# Editing a Two-Helix Minibinder Against Pyruvate-Formate Lyase-Activating Enzyme

## The starting design and how it sits

The target is pyruvate-formate lyase-activating enzyme from Paenibacillus; the chain used here may be only one domain of it. The binder is a 70-residue minibinder. Every structure and every verdict below is computed, not measured at the bench.

Target sequence: MSELIPFIELAKFLSRYPKQPVEHFAGKYKHIRFNWIAYANGDIDSSTLICALDGVHMEERRVFIAQVIYRIIEGENALERLLRAAFSCD

Starting binder sequence: MSKIIKKILIRIIKRKIRNVSDLIDYSKKEMKNADKPNAPFSLKEAQAFYAFFVSAKEKNESWLKMVENA

Backbone model:
């Protein structure tokens, strides 16, 4: 549980910069950022995104996991709101 | 619930379940990898995100049942 805190904090830091700081993702993390955007848009599935990790550095794998965890948290919150709305219209 | 909305929600939730299932499998790989000298995650870290993904799967499975029964 407490071991997730650094990942959640990294993801929160990244989310405060909607354009994503060029220094943080450009060059060094370009292939992760490209695959992440494709995954976020629904263009690739999670298995494809995970396979892209095989050639990446330790720091990039940690950034990847942080982003995935944060996206799941945000997606759960959004889905819960949609479900509440859908059931309330009945 | 409208039939169109129900169908869309089922599709979304099933995709989330598939995605998190892959992440559970990945987490197991990293748990086995954690004793190696250059592993990207400690055993505790890998166990933590494994548990997180399992919990996320269970939550989405519960939501799926709720929508399917609506």
């Amino acid at each position: 549980m407490s071991e997730l805190i650094p990942f959640i904090e990294l993801a929160k830091f990244l989310s405060r910069y909607p354009k994503q700081p060029v220094e943080h993702f450009a060059g060094k993390y370009k292939h992760i950022r490209f695959n992440w955007i494709a995954y976020a848009n629904g263009d690739i599935d999670s298995s494809t995104l995970i396979c892209a990790l095989d050639g990446v550095h330790m720091e990039e794998r940690r950034v990847f996991i942080a982003q995935v965890i944060y996206r799941i948290i945000e997606g759960e919150n959004a889905l819960e709101r949609l479900l509440r709305a859908a059931f309330s219209c009945d | 619930m409208s039939k169109i909305i129900k169908k869309i929600l089922i599709r979304i939730i099933k995709r989330k379940i598939r995605n998190v299932s892959d992440l559970i499998d990945y987490s197991k790989k990293e748990m086995k990898n954690a004793d190696k000298p250059n592993a990207p995650f400690s055993l505790k870290e890998a166990q933590a995100f494994y548990a997180f993904f399992v919990s996320a799967k269970e939550k989405n499975e519960s939501w799926l049942k709720m929508v399917e029964n609506a």

Two binder helices lie against a mostly helical face of the target. On helix 1, Leu9, Ile13 and Lys16 pack on target Leu83 and Leu79, while Leu23 and Tyr26 reach target Ile50. On helix 2, Phe49, Phe52, Phe53 and Trp63 cover a greasy strip that includes target Ile65, Ile69, Ile72 and Leu79. Charged pairs frame this core: binder Glu30 with target Arg61, Glu45 with Arg62, and Lys59 with Glu76. Binder Asn19 and Asp22 hydrogen-bond around target Ser46 and Ser47.

Each design below is compared with the template, the best binder so far.

## Asn38Asp

Asn38 sits in the loop between the helices and only grazes target Met58. The edit gives it a negative charge.

Entry for the Asn38Asp variant: predicted to be an equivalent binder. The template stays.

Asp38 has no lasting contact with the target, and the backbone hydrogen bond from binder Met1 to target Asp90 disappears. A side chain this marginal probably has little to lose.

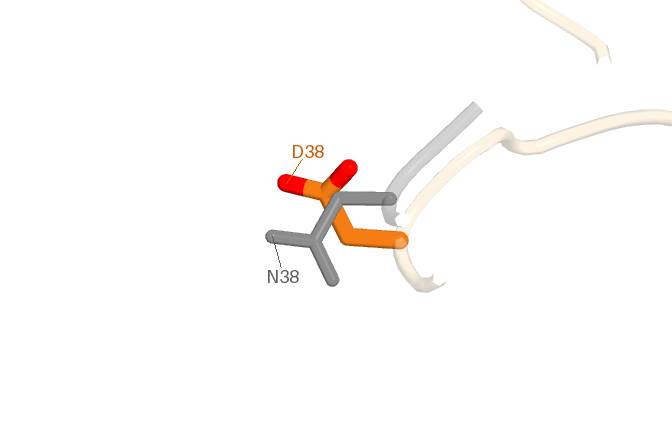
Close-up of Asn38Asp, with the old side chain in gray and the new one in orange; no target residue, which would be blue, is close enough to be drawn. Dashes in these pictures mark polar contacts in a single prediction; only those that persist from model to model count as bonds in the text.

## Asp22Tyr + Phe49Arg

Asp22, on helix 1, hydrogen-bonds to target Ser46 and to the backbone of Ser47. Phe49, on helix 2, packs on target Ile65. This design changes both.

Evaluated for its effect on binding, the pair gets a strongly unfavorable call: predicted far worse than the template, which stays.

The model gives no trustworthy placement for this design, so there are no new contacts to read. Placing a charged arginine where a phenylalanine met a greasy surface is a plausible cause, but the two edits are not separated here.

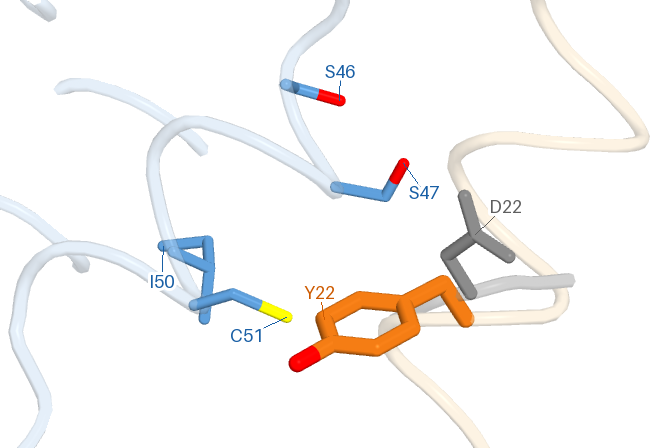
Close-up of Asp22Tyr, with target Ser46, Ser47, Ile50 and Cys51.

## Asn60His

Asn60, on helix 2, makes only slight contact with target Glu76 and Leu79. The edit swaps in a larger, aromatic side chain.

The prediction is that Asn60His leaves binding about unchanged, so the template stays.

His60 packs on target Glu76, while Met1 loses its backbone hydrogen bond to Asp90. The added contact seems too small, or too well offset, to matter.

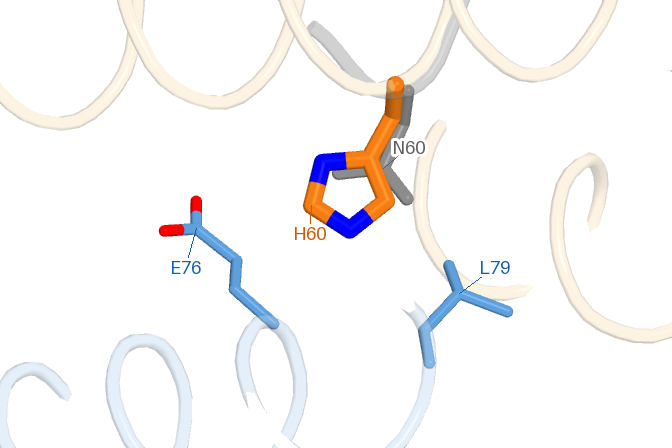
Close-up of Asn60His, with target Glu76 and Leu79.

## Lys29Arg

Lys29, on helix 1, has no steady contact with the target. The edit keeps the positive charge on a different side chain.

In the computed comparison, Lys29Arg is predicted to leave binding about unchanged. The template stays.

Arg29 forms a salt bridge with target Asp54, and binder Phe49 gains packing on target Leu4, Phe7 and Ile69. These gains bring no clear predicted benefit, and the contacts do not say why.

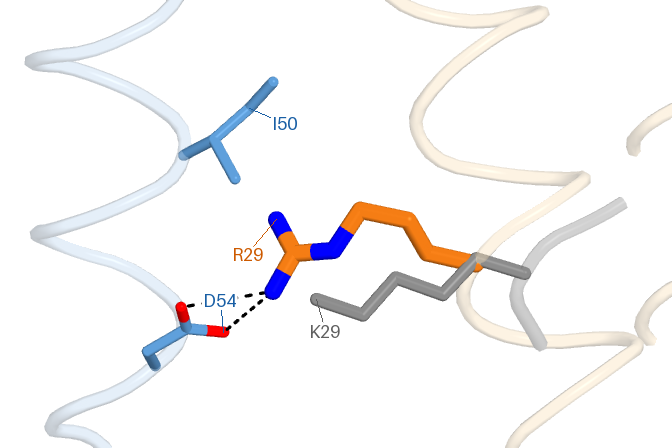
Close-up of Lys29Arg, with target Ile50 and Asp54.

## Asp22Gly

This design returns to Asp22 and its hydrogen bonds to target Ser46 and Ser47, removing the side chain altogether.

Under Asp22Gly, predicted affinity for the target holds about steady, and the template stays.

Gly22 makes a backbone hydrogen bond to target Tyr39, while Lys59 no longer packs on Glu76. The aspartate's polar contacts appear dispensable in this model, perhaps because the new backbone bond compensates.

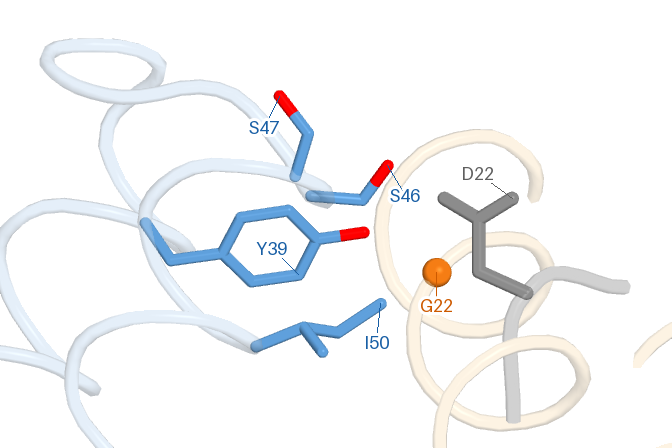
Close-up of Asp22Gly, with target Tyr39, Ser46, Ser47 and Ile50.

## Ser55Ala

Ser55 is on helix 2 and has no steady contact with the target. The edit removes its hydroxyl group.

Entry for the Ser55Ala variant: predicted to be an improved binder. It becomes the new template.

Ala55 does not touch the target either; the differences lie elsewhere. Arg15 now hydrogen-bonds to the backbone of target Gly42, Asn19 to the backbone of Ser46, and Phe41 packs on Phe13 instead of Phe7. In exchange, Asp22 loses its hydrogen bond to Ser46 and Glu30 its salt bridge with Arg61. No direct contact explains the gain; alanine's strong preference for helices may contribute.

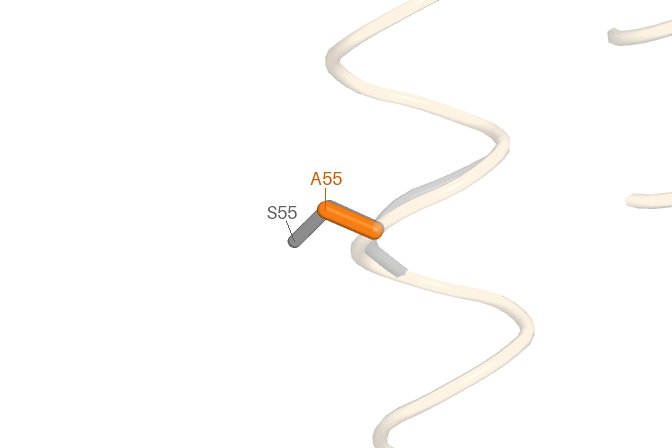
Close-up of Ser55Ala, with the old binder laid onto the new pose; no target residue is close enough to be drawn.

## Ile13Arg + Glu45Lys

Ile13, on helix 1, packs on target Leu79. Glu45, on helix 2, packs on target Phe13 and forms a salt bridge with Arg62, though it also sits near the like-charged Glu9. This design makes both positions positive.

Evaluated together, these edits get a strongly unfavorable call, with binding predicted far worse. The template stays.

Again the model offers no reliable placement. Arginine is a poor match for greasy Leu79, and Lys45 would face Arg62 with like charge; either could be responsible, and the pair cannot say which.

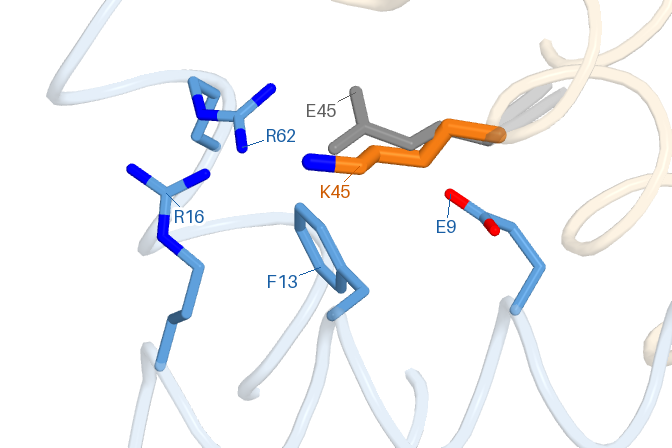
Close-up of Glu45Lys, with the variant laid onto the earlier design's pose and target Glu9, Phe13, Arg16 and Arg62 drawn.

## Phe49Val

In the current template, Phe49 packs on target Leu10, Phe13, Ile65 and Ile69. The edit trims it to a smaller greasy side chain.

The prediction is that Phe49Val leaves binding about unchanged. The template stays.

Val49 keeps only the packing on Ile69. Elsewhere, Glu45 gains a salt bridge with target Arg16 and is no longer close to Glu9, and Lys59 packs on Glu76. These changes may offset the lost packing.

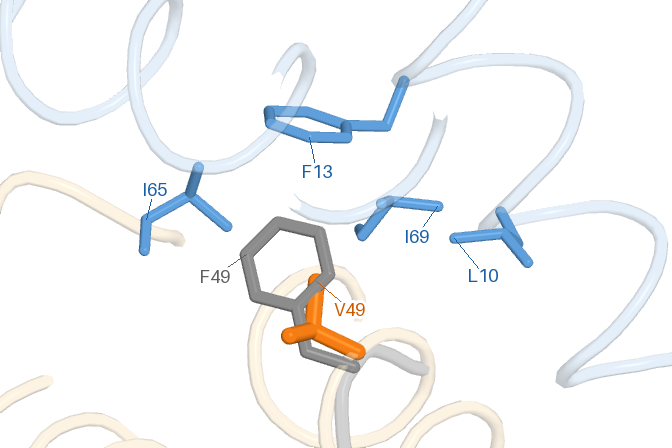
Close-up of Phe49Val, with target Leu10, Phe13, Ile65 and Ile69.

## Leu23Tyr

Leu23, on helix 1, packs on target Ser46, Ile50 and Val68. The edit introduces an aromatic ring with a hydroxyl.

In the computed comparison, Leu23Tyr is predicted to leave binding about unchanged, and the template stays.

Tyr23 keeps all three packing partners, adds Ile72 and hydrogen-bonds to target Tyr39. Asp22 regains its contacts with Ser46, and Phe53 packs on Val68. However, Asn19 loses its hydrogen bonds to Ser46, and Arg15 loses its bond to the Gly42 backbone. The gains and losses plausibly cancel.

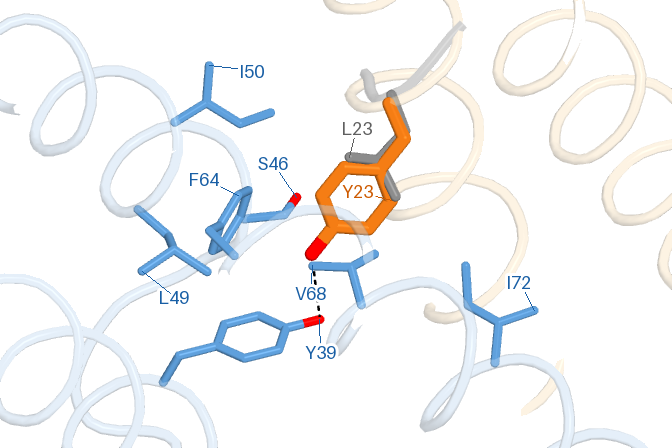
Close-up of Leu23Tyr, with target Tyr39, Ser46, Leu49, Ile50, Phe64, Val68 and Ile72.

## Asp22Ser + Phe49Met

In the template, Asp22 packs on target Ser47 and hydrogen-bonds to its backbone, while Phe49 packs on Leu10, Phe13, Ile65 and Ile69. The edits bring in a small polar residue and a flexible greasy one.

Under Asp22Ser + Phe49Met, predicted affinity holds about steady. The template stays.

Ser22 packs on Ser46 and Ser47, without the hydrogen bond. Met49 keeps only Ile65, while Glu45 gains a salt bridge with Arg16 and moves out of Glu9's reach. Keeping position 49 greasy may help the design tolerate the lost packing.

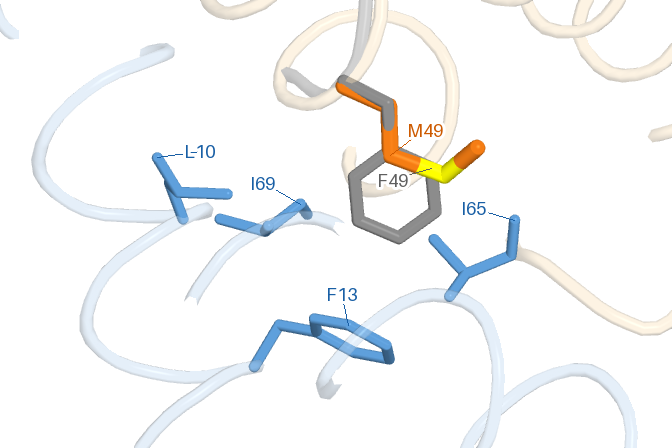
Close-up of Phe49Met, with target Leu10, Phe13, Ile65 and Ile69.

## Glu45Met + Ala56Arg

Glu45 packs on target Phe13 and pairs with Arg62, again near Glu9. Ala56, further along helix 2, just grazes target Ile72 and Glu76. This design removes one charge and adds another.

Entry for the Glu45Met + Ala56Arg variant: predicted to be an impaired binder. The template stays.

Met45 packs on Glu9 and Phe13 but cannot pair with Arg62. Arg56 packs on Ile72 and Glu76 and forms a salt bridge with Glu76; Lys59 also packs on Glu76, while Ala48 loses its contact with Glu9. The lost Arg62 salt bridge is a reasonable suspect, though the edits come together.

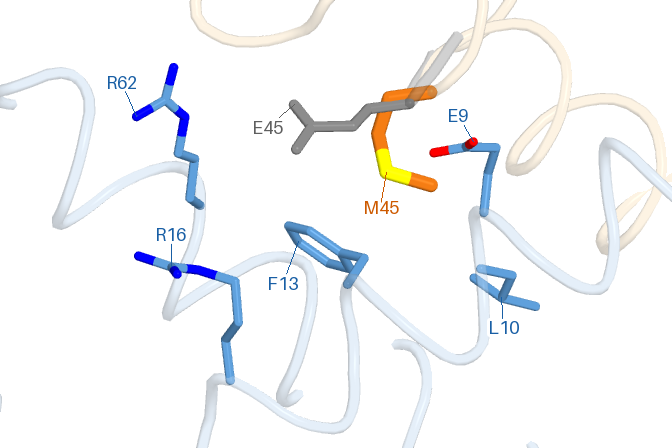
Close-up of Glu45Met, with target Glu9, Leu10, Phe13, Arg16 and Arg62.

## Ala48Arg + Lys59Glu

Ala48 packs on target Pro6, Glu9 and Leu10. Lys59 forms a salt bridge with Glu76. Both are on helix 2, and the edits enlarge the first and reverse the charge of the second.

Evaluated for its effect on binding, this pair gets a strongly unfavorable call, predicted far worse than the template, which stays.

Arg48 packs only on Glu9, and Glu59 has no steady contact. Met1 loses Ala86, Arg15 loses the Gly42 backbone, and Glu45 is no longer near Glu9. Arginine's bulk and the lost attraction to Glu76 may both hurt; their shares are unknown.

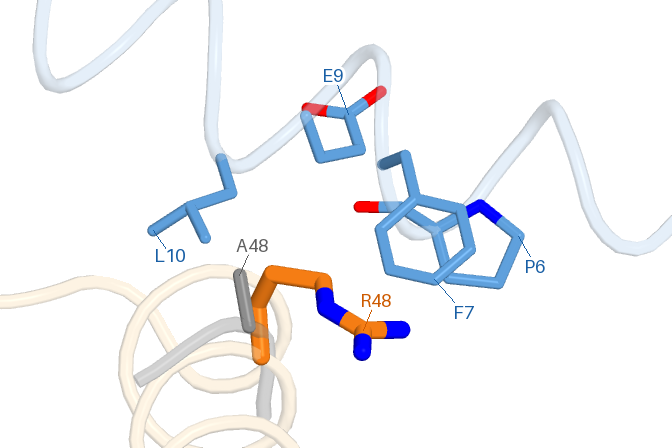
Close-up of Ala48Arg, with target Pro6, Phe7, Glu9 and Leu10.

## Lys44Thr + Ala56Ser

Lys44, at the start of helix 2, packs on target Glu9. Ala56 still only grazes Ile72 and Glu76. The edits put a small hydroxyl-bearing residue at each position.

The prediction is that Lys44Thr + Ala56Ser strengthens binding. This design becomes the new template.

Thr44 still packs on Glu9. Ser56 hydrogen-bonds to Glu76, as does the unchanged Asn60, and Glu45 is no longer close to Glu9. Extra polar contact with Glu76 may help, but the pair does not show which edit matters.

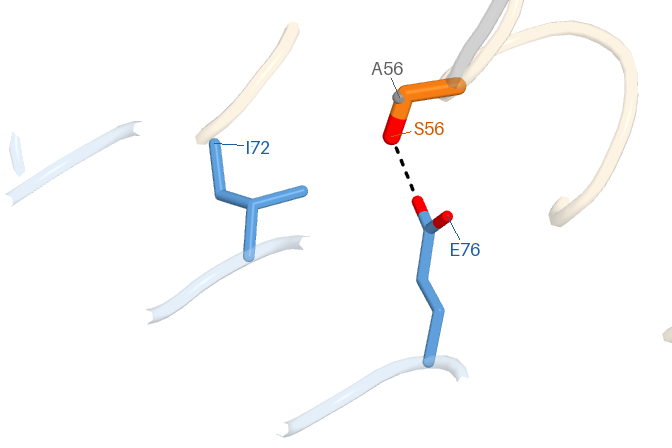
Close-up of Ala56Ser, with target Ile72 and Glu76.

## Asn38Asp on the new template

The first edit returns in a new setting. Asn38 still only grazes target Met58.

In the computed comparison, Asn38Asp is predicted to leave binding about unchanged. The template stays.

Asp38 has no steady contact, and no other contact changes are seen. The loop position again looks peripheral.

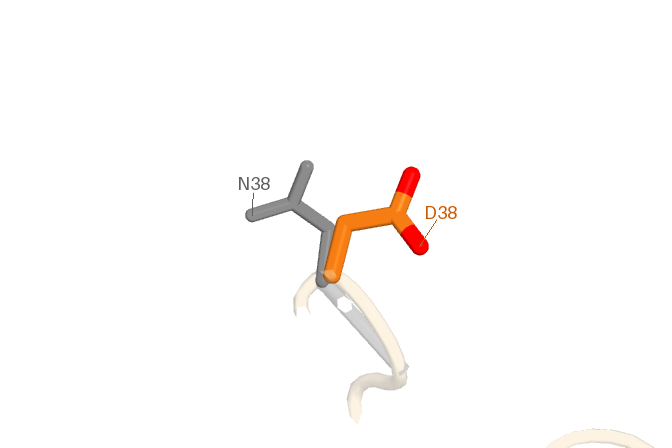
Close-up of Asn38Asp on the new template; no target residue is close enough to be drawn.

## Ile4Arg

Ile4, near the start of helix 1, has no steady contact with the target. The edit replaces a greasy side chain with a long, charged one.

Under Ile4Arg, predicted affinity holds about steady, and the template stays.

Arg4 does not engage the target either. With no partner before or after, a small effect is unsurprising.

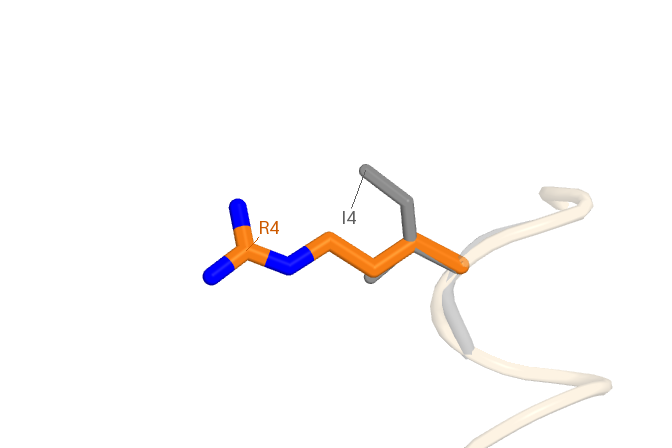
Close-up of Ile4Arg; no target residue is close enough to be drawn.

## Tyr26Gln + Phe41Leu

Tyr26, on helix 1, packs on target Ile50 and Ile65. Phe41, in the loop before helix 2, packs on Phe13, Arg62 and Ile65. Both edits remove an aromatic ring.

Entry for the Tyr26Gln + Phe41Leu variant: predicted to be an impaired binder. The template stays.

Gln26 merely brushes Ile50 and Cys51. Leu41 keeps Phe13 and Ile65 but loses Arg62. Asn19 gains a hydrogen bond to the Ser47 backbone, which does not appear to compensate. Lost aromatic packing is the likely reason, without telling the two positions apart.

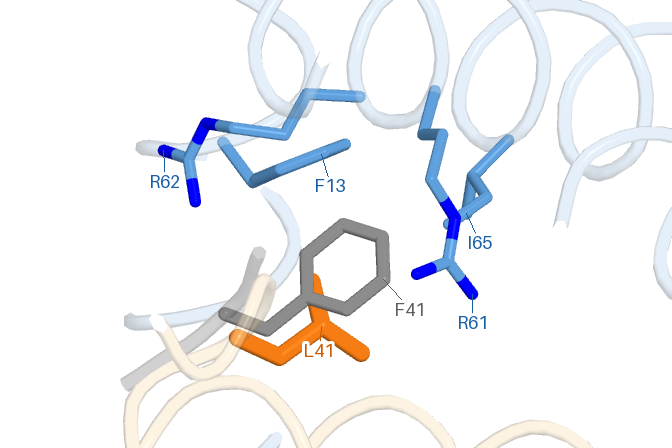
Close-up of Phe41Leu, with target Phe13, Arg61, Arg62 and Ile65.

## The final design

The best design overall is the last template, which carries Ser55Ala, Lys44Thr and Ala56Ser. It is predicted to bind far better than the starting design, and its modelled interface is confident.

Final binder sequence: MSKIIKKILIRIIKRKIRNVSDLIDYSKKEMKNADKPNAPFSLTEAQAFYAFFVASKEKNESWLKMVENA

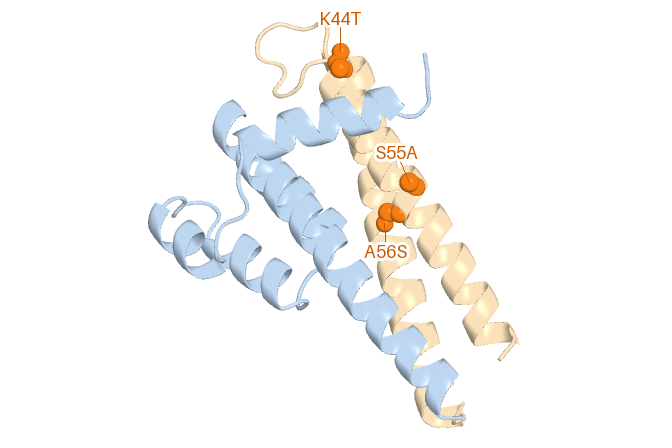
The whole final complex, with the target in pale blue, the binder in pale orange, and the side chains that differ from the start as orange spheres.

## What this target wants from a binder

The predictions favor a greasy core with matched charges around it. Leu9, Ile13, Leu23, Tyr26, Phe41, Phe49, Phe52, Phe53 and Trp63 carry most of that core. Position 49 tolerates valine, and methionine in a paired edit; position 23 tolerates tyrosine. Arginine at 13 or 49 appears only in pairs that fare far worse, so it is best avoided without being proven the culprit. Keeping the rings at 26 and 41 is also favored, though they were only changed together.

At the rim, a negative residue at 45 suits target Arg16 and Arg62, and a positive one at 59 suits Glu76. Replacements at both positions come only in losing pairs. Small residues fit at 48, 44 and 56, where serine at 56 can hydrogen-bond to Glu76. Alanine at 55 is the clearest single gain, even without touching the target.

Position 22 is forgiving of glycine, and of serine in a pair, so its hydrogen bonds seem optional. Positions 4, 29, 38 and 60 barely move the prediction with the edits seen here. A new contact at the edge, even a salt bridge, is no guarantee of a better predicted binder.